An antibody Fv against a ribosome-associated protein

The starting design is an antibody Fv modelled against a ribosome-associated protein from the Terrabacteria group, possibly a single domain of it. The Fv sits across two helices of the target and the loop between them, with the VH loops providing most of the contact. The structures and binding outcomes described here all come from computation rather than experiment.

Target sequence: MKDVRIETEYIKLGQFLKWVGIADTGAESKELITESKVKVNGQVELRRGKKLRKGDIIELGGNKYRIVD

Starting design: VH: EVQLVESGAEVKKPGSSVKVSCKASGGPSNFPSMSWVRQAPGQGLEWMGRINVVFDIVRYAQKFQGRVTITADESTSTAYMELSSLRSEDTAVYYCARKVHFTLEVPKVYWGQGTTVTVSS VL: QSALTQPASVSGSLGQSVTISCTGTSSNIGGGQYVSWYQQHPGKAPNLMIYDTNRASGVSNRFSGSKSGNTASLTISGLQAEDEADYYCSSYTSSLLVVFGGGTKLTVL

Computed backbone of the complex, before any changes:
């Protein structure tokens, strides 16, 4: 589990993938998300606009990330 | 601080292969992706390809499809670019490059020091 | 996947402004793709100057980027001797590949 600090109320899932370096562009984020490669709080998330807040857990491949303030 | 350190210069004969390594250190603890760009003497930049290490997704420029193989070892934070069937035109400096987002708007792009590959008989 | 077209060279006098063009297609510029500009001095790795239309951290406000239709532009105002370098545009294509322009040599007179 890796803690990821955000300074805002939330970060959108597509922005998060760029923030952690998984995606280089919004188009790459969209592709990963629509191909069911991303889970939020244990569930596959298909919306790149999904708002992630403190306590949310994101799974990317074999890695887990937790949003912290 | 983020650093990319590439393997040393190589002199190769036509028809052989070269494998350049790029080790990432500093910055985010995950090792999510790496790009490879080359530059022949007096010429422009050429993008060769990129690996998304987390999902093992690799994309290649059409020009290099079939001759280039890009791989990574996440446990050592090292990416590799192997170019086969070398020709004199492959003489170039080979760079690895990594994009890191410290803000939401503008990333920093880090480059390795460059690996000179010389192909001559 | 189309090459990005840049002029081979441009020149300007100290204190003047120059604009370097980068022309592509809807598949690499005109579709809203990210376009970046890199500066490269001899013997050095490229340095990011503009990401899409925003200046990279630490880059002088003399550098600005814009896009219109299938063309991206880098404008350098108040030319200084150290601006003499090669400049490359790049984009992420609609196929998630990267292409570079052929480069533009800027000479400061």

Numbering runs sequentially along each chain, without an antibody numbering scheme. Binder residues are labelled VH or VL, and all others belong to the target.

At the centre, VH Arg50 forms salt bridges with target Asp24 and Glu28, and VH Arg59 pairs with Glu31. VH Val54 and VH Phe55 cover a nonpolar patch around target Ile22 and Leu60. CDR-H3 lies against target Lys18 and Trp19, CDR-H1 reaches Lys2, and VL meets residues from Asp24 to Glu31. Each variant is built on the best design so far, the incumbent, and compared with it.

The first variant changes VH asparagine 30 to glutamine and VH arginine 50 to asparagine. Think of the pair as a large downgrade to predicted binding. In the incumbent, VH Asn30 hydrogen-bonds to target Lys2 and the Val20 backbone, while VH Arg50 engages Asp24 and Glu28. The variant cannot be placed reliably on the target. A short, neutral asparagine cannot form salt bridges, which is a plausible cause, although the glutamine may contribute.

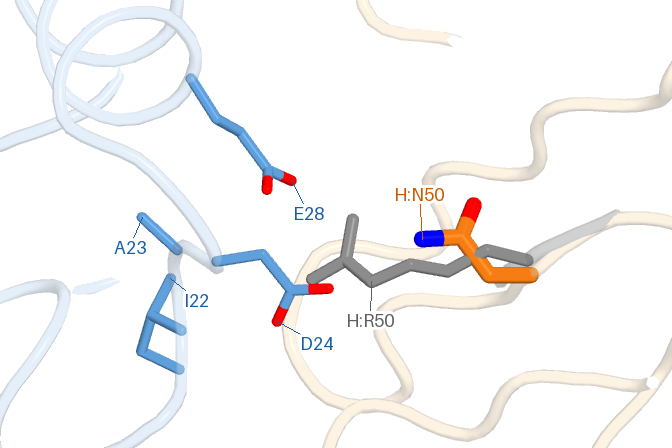
VH arginine 50 to asparagine, laid onto the earlier design's pose near target Asp24 and Glu28, with the old side chain gray, the new one orange and target residues blue. Throughout, dashed lines are the polar contacts of just the one model drawn; some don't hold up in repeat predictions, and the text doesn't count them.

Next come VH proline 28 to arginine and VH histidine 101 to tryptophan. Predicted binding to the target under these substitutions is improved. VH Pro28 only grazes target Lys2, whereas the arginine lies against Trp19, and an aromatic ring is generally a good partner for a long cationic side chain. VH Trp101 keeps the histidine's contact with Lys18 but not that with Trp19. Elsewhere, VH Ser29 gains a hydrogen bond to the Val20 backbone and VL Tyr34 loses its bond to Lys18. The gain belongs to the pair, and both carry forward.

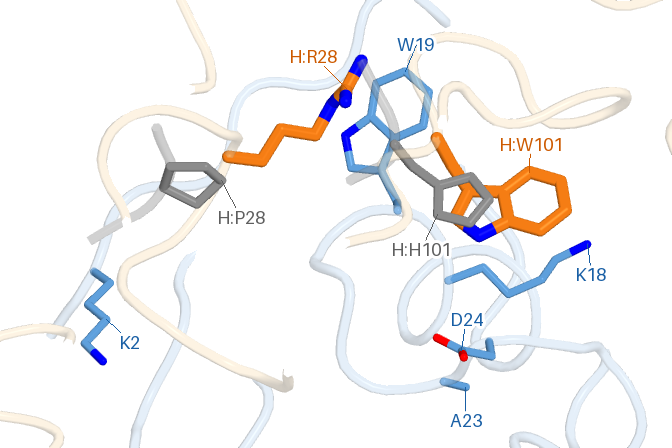
VH histidine 101 to tryptophan and VH proline 28 to arginine, with target Lys2, Lys18, Trp19 and Asp24.

Changing VH arginine 28 to methionine and VH serine 33 to isoleucine is expected to weaken binding greatly. The arginine rests on target Trp19 and the serine hydrogen-bonds to the Gly21 backbone, but no dependable complex emerges with their replacements. Isoleucine has no hydroxyl and may crowd the target loop, though its effect cannot be separated from the methionine's.

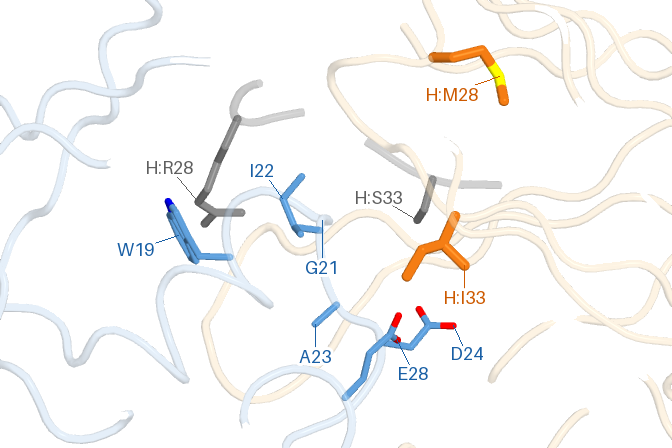
VH serine 33 to isoleucine and VH arginine 28 to methionine, with target Trp19, Gly21 and Ile22.

With VH isoleucine 57 to valine and VL tyrosine 92 to phenylalanine, predicted binding suffers. The valine gives up a marginal contact with target Leu32. The phenylalanine sits against Thr25 and Ala27 but loses the tyrosine's hydrogen bond and packing with Asp24. The missing hydroxyl is a likely contributor, and a new bond from VH Arg28 to the Trp19 backbone evidently does not make up for the losses.

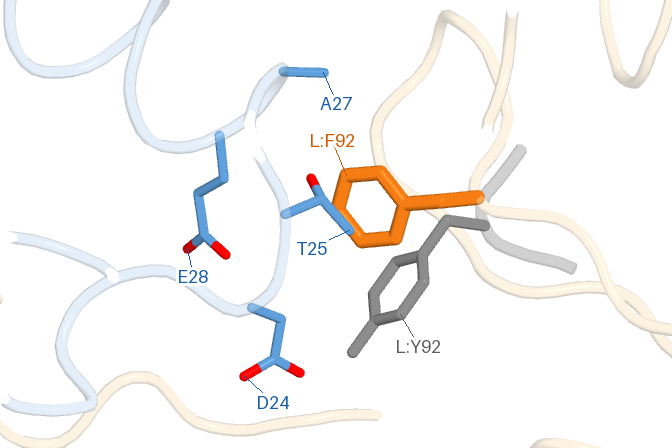
VL tyrosine 92 to phenylalanine, with target Asp24, Thr25 and Ala27.

The VH valine 54 to glutamine variant is predicted to bind more weakly than the incumbent. Valine touches target Ile22 and Leu60, while glutamine keeps Ile22 and trades Leu60 for a hydrogen bond to Asn63. Meanwhile VH Arg50 loses its salt bridge to Glu28 and its bond to the Ile22 backbone, and VH Ser33 loses its bond to Gly21. The longer, polar side chain seems to unsettle its neighbours.

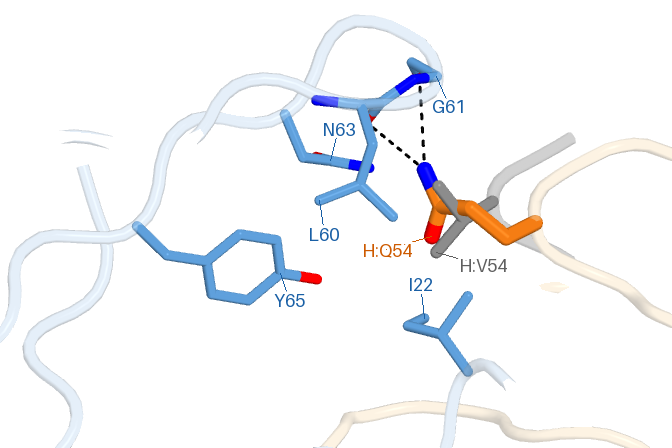
VH valine 54 to glutamine, with target Ile22, Leu60 and Asn63.

Think of VH phenylalanine 102 to tyrosine as about neutral for predicted binding. Either ring only brushes target Trp19, so the hydroxyl apparently has little to do. VH Arg28 gains a bond to the Trp19 backbone as VH Ser33 loses its bond to Gly21. The incumbent stays.

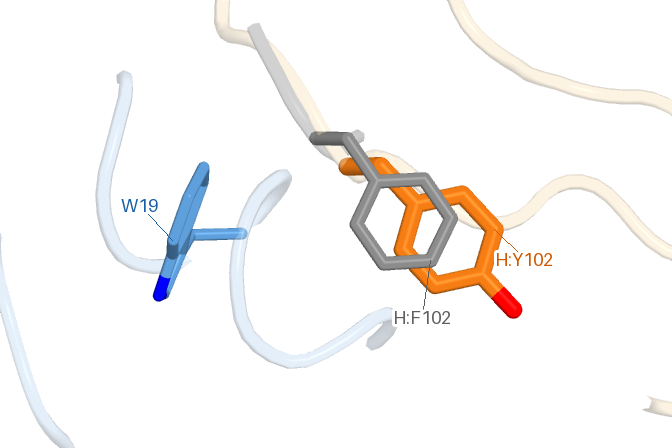
VH phenylalanine 102 to tyrosine, beside target Trp19.

Under VH serine 29 to methionine and VH tryptophan 101 to glutamate, modelled binding is severely impaired. The serine bonds to the target's Val20 backbone and the tryptophan leans on Lys18, while the variant has no trustworthy placement to compare. Glutamate might seem a match for Lys18, but it also brings negative charge near Asp24 and removes a broad ring. Either substitution could be responsible.

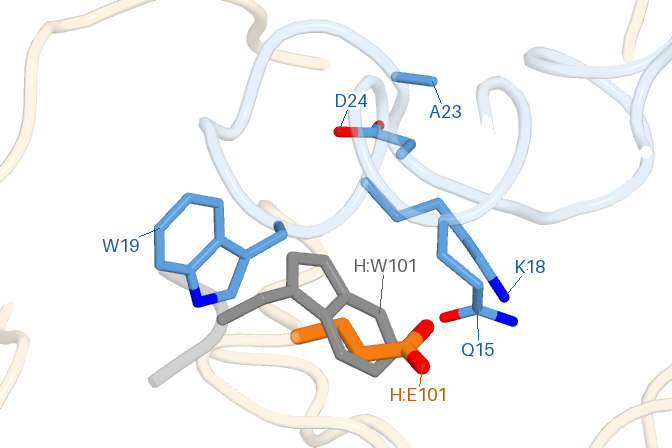
VH tryptophan 101 to glutamate, with target Lys18, Trp19 and Asp24.

The combination of VH arginine 28 to leucine and VH arginine 59 to histidine is expected to weaken binding sharply. It replaces the arginine lying on target Trp19 and the one paired with Glu31, and the Fv's position becomes uncertain. Histidine is shorter and mostly uncharged, so it probably serves Glu31 poorly, but the leucine may share the blame.

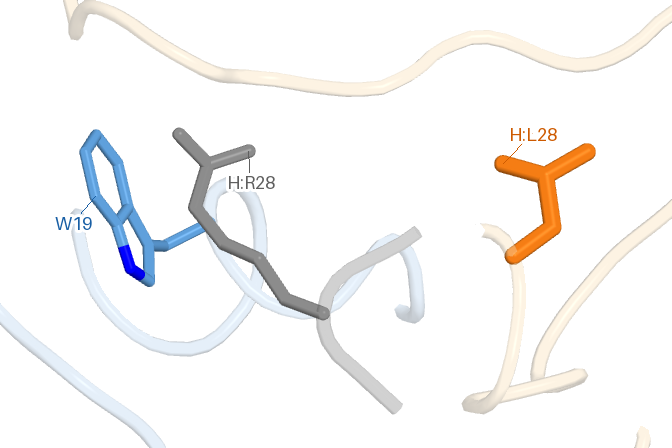
VH arginine 28 to leucine, laid onto the earlier design's pose beside target Trp19.

On the matter of VH phenylalanine 55 to glutamine, predicted binding suffers badly. The ring nestles among target Ile22, Leu32, Lys37, Leu60 and Gly61, and with glutamine no convincing bound arrangement is found. This substitution stands alone, so the loss traces to this position. A flexible amide is presumably a poor cover for so nonpolar a surface.

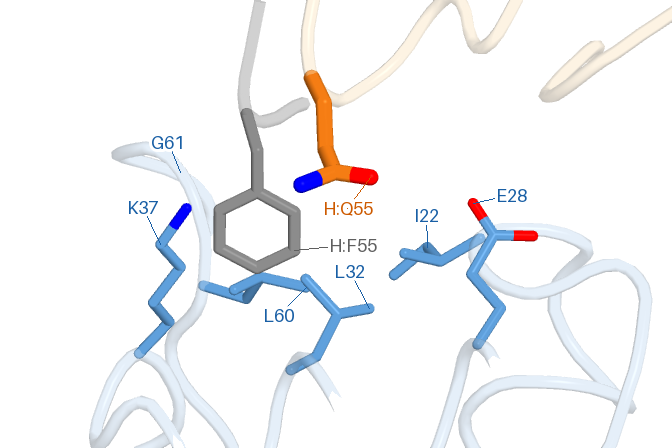
VH phenylalanine 55 to glutamine, with target Ile22, Leu32, Lys37, Leu60 and Gly61.

The variant with VH arginine 50 to histidine and VL tyrosine 51 to asparagine is predicted to show weaker binding than the incumbent. Histidine still touches target Asp24, but without the salt bridges or the bond to the Ile22 backbone. The asparagine drops the tyrosine's faint contact with Asp24 and Thr25. VL Tyr92 gains contact with Ala27 but no longer bonds to Asp24, VH Ser33 loses its Gly21 bond, and VH Val54 leaves Leu60. Lost charge pairing plausibly explains part of the decline.

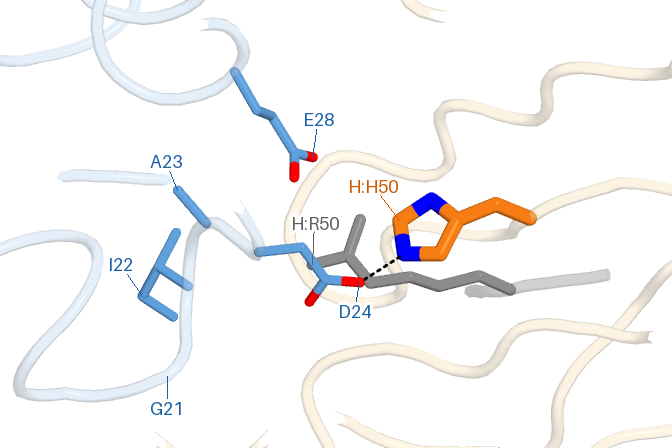
VH arginine 50 to histidine, with target Ile22, Asp24 and Glu28.

Think of VH serine 29 to tyrosine as an upgrade to predicted binding. The serine's hydrogen bond to the target's Val20 backbone gives way to packing against Val4 and Val20, and the tyrosine's own backbone bonds to Lys2. VH Asn30 gains a bond to Tyr65, while VH Ser33 and VH Arg50 lose theirs to the target loop's backbone. Covering the valines with a ring appears to be worth that exchange. The tyrosine joins the incumbent.

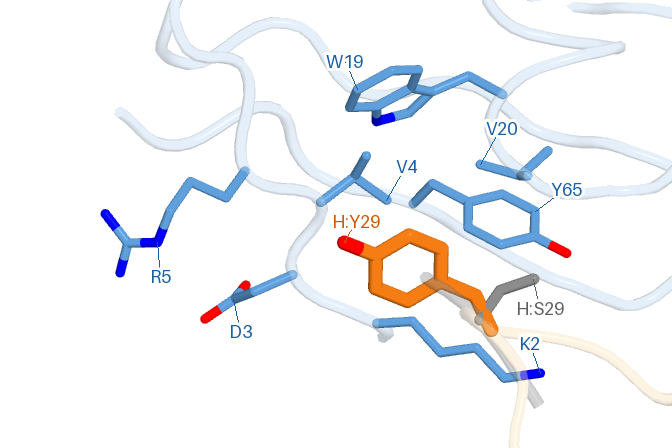
VH serine 29 to tyrosine, with target Lys2, Val4, Val20 and Tyr65.

Changing VH arginine 28 to alanine is expected to weaken binding. The packing on target Trp19 disappears, and alanine finds no lasting contact in its place. With no accompanying substitution, this variant suggests that the arginine's reach to the indole ring is useful in itself.

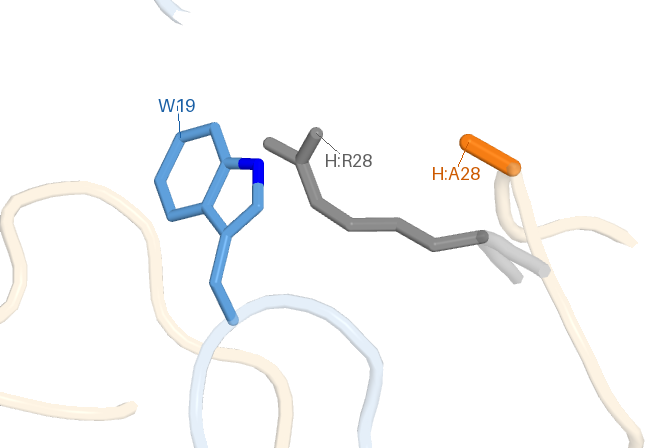
VH arginine 28 to alanine, beside target Trp19.

Under VH lysine 99 to alanine and VH threonine 103 to serine, computed binding is impaired. Lysine lies against target Asp24, which alanine scarcely reaches, while threonine and serine both merely skim Trp19. VL Leu96 also loses its packing on Glu28. The contacts point toward the loss of a long, positive side chain beside Asp24, though the pair does not isolate it.

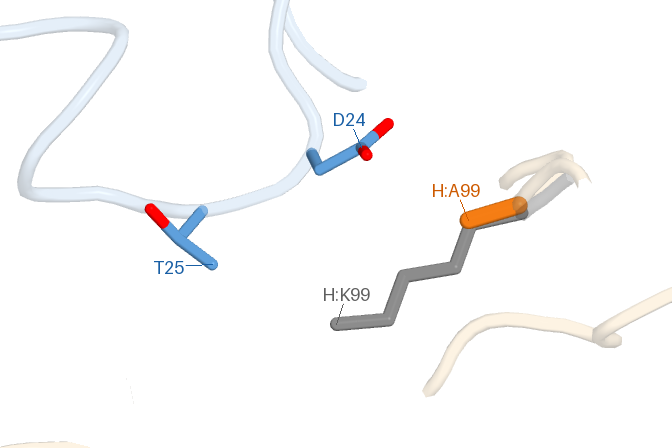
VH lysine 99 to alanine, with target Asp24 and Thr25.

As for VH leucine 104 to tyrosine, predicted binding suffers. Leucine fits against target Ile11, Gln15 and Trp19. Tyrosine keeps Ile11 and Trp19, loses Gln15, and both touches and hydrogen-bonds to Thr8. These contacts do not readily explain the decline, although leucine may simply fit the helix surface better.

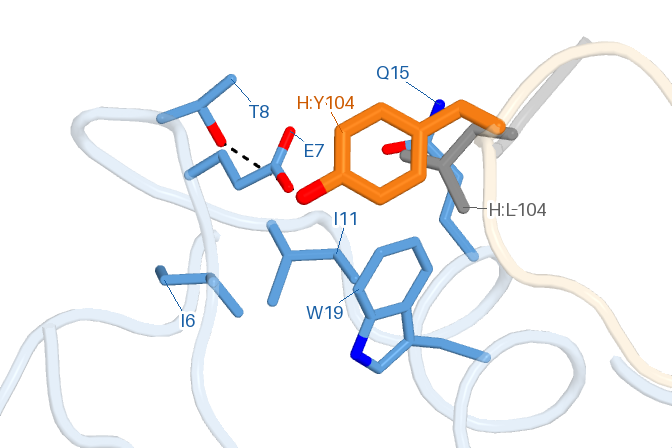
VH leucine 104 to tyrosine, with target Thr8, Ile11, Gln15 and Trp19.

The VH arginine 50 to glutamate variant is predicted to bind far more weakly than the incumbent. The positive partner of target Asp24 and Glu28 becomes a negative one, and the model settles on no reliable complex. Lost salt bridges, compounded by repulsion between carboxylates, are the natural reading.

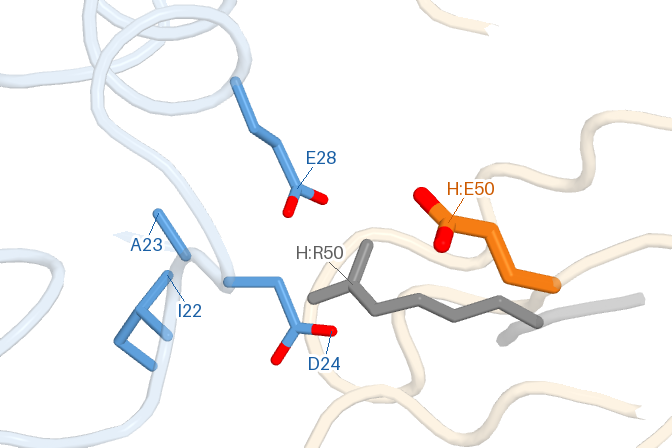
VH arginine 50 to glutamate, with target Asp24 and Glu28.

Think of VH lysine 99 to arginine with VH phenylalanine 102 to aspartate as an upgrade to modelled binding. Arginine keeps the lysine's packing on target Asp24 and adds a hydrogen bond to its backbone. Aspartate, like the ring it replaces, hardly meets Trp19. VH Trp101 now also rests on Asp24, and VH Leu104 exchanges Ile11 for Lys18. The arginine offers the more visible explanation, but neither substitution is tested alone, and both carry forward.

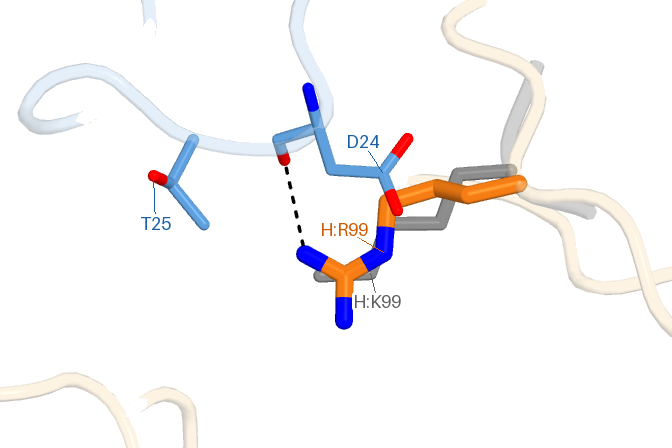
VH lysine 99 to arginine, with target Asp24 and Thr25.

Predicted binding to the target under VH arginine 50 to tyrosine is greatly impaired. Where arginine pairs with target Asp24 and Glu28, tyrosine yields no well-defined binding mode. Bulk and a hydrogen-bond donor apparently cannot stand in for a flexible, positively charged side chain here.

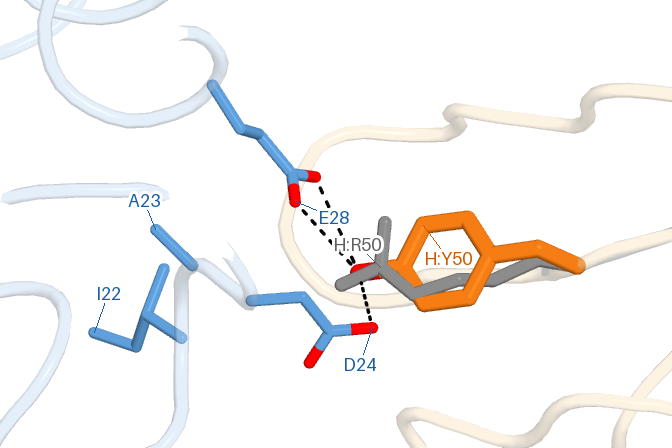
VH arginine 50 to tyrosine, with target Asp24 and Glu28.

The best design overall therefore carries five substitutions, all in VH: proline 28 to arginine, serine 29 to tyrosine, lysine 99 to arginine, histidine 101 to tryptophan and phenylalanine 102 to aspartate. Its predicted binding is far better than the starting design's, and its interface is modelled with confidence.

Final design: VH: EVQLVESGAEVKKPGSSVKVSCKASGGRYNFPSMSWVRQAPGQGLEWMGRINVVFDIVRYAQKFQGRVTITADESTSTAYMELSSLRSEDTAVYYCARRVWDTLEVPKVYWGQGTTVTVSS VL: QSALTQPASVSGSLGQSVTISCTGTSSNIGGGQYVSWYQQHPGKAPNLMIYDTNRASGVSNRFSGSKSGNTASLTISGLQAEDEADYYCSSYTSSLLVVFGGGTKLTVL

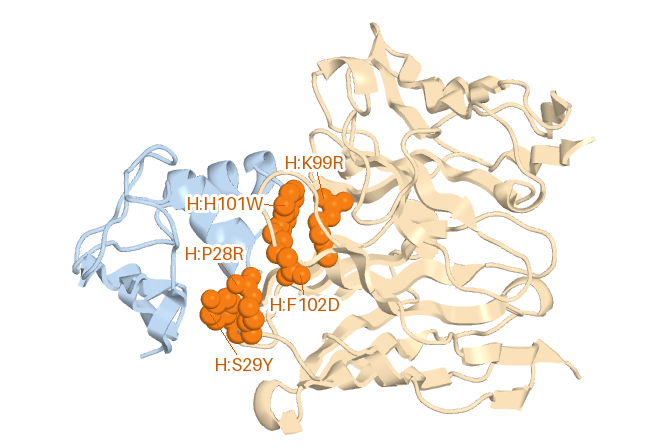
The whole final complex, with the target pale blue, the binder pale orange and the side chains that differ from the start as orange spheres.

The predictions favor a binder that meets the target's acidic centre with positive charge and hydrogen-bond donors. The clearest case is VH Arg50, which pairs with Asp24 and Glu28. VH Arg99 and VL Tyr92 at Asp24, and VH Arg59 at Glu31, fit the same picture, though their evidence comes from paired substitutions, as does that for VH Trp101 against Lys18 and Asp24. VH Pro32, VH Asn52 and VL Leu96 also line the interface but are untested.

Around that centre, the predictions favor well-fitted packing: aromatic VH Phe55 and small, nonpolar VH Val54 on the Ile22 and Leu60 patch, VH Tyr29 over Val4 and Val20, and long VH Arg28 and aliphatic VH Leu104 against Trp19. VH position 102 makes little contact and appears tolerant. The predictions disfavor neutral or acidic replacements for VH Arg50, polar amides on the nonpolar patch, trimming side chains that reach Trp19 or Asp24, and giving up existing packing for a new hydrogen bond.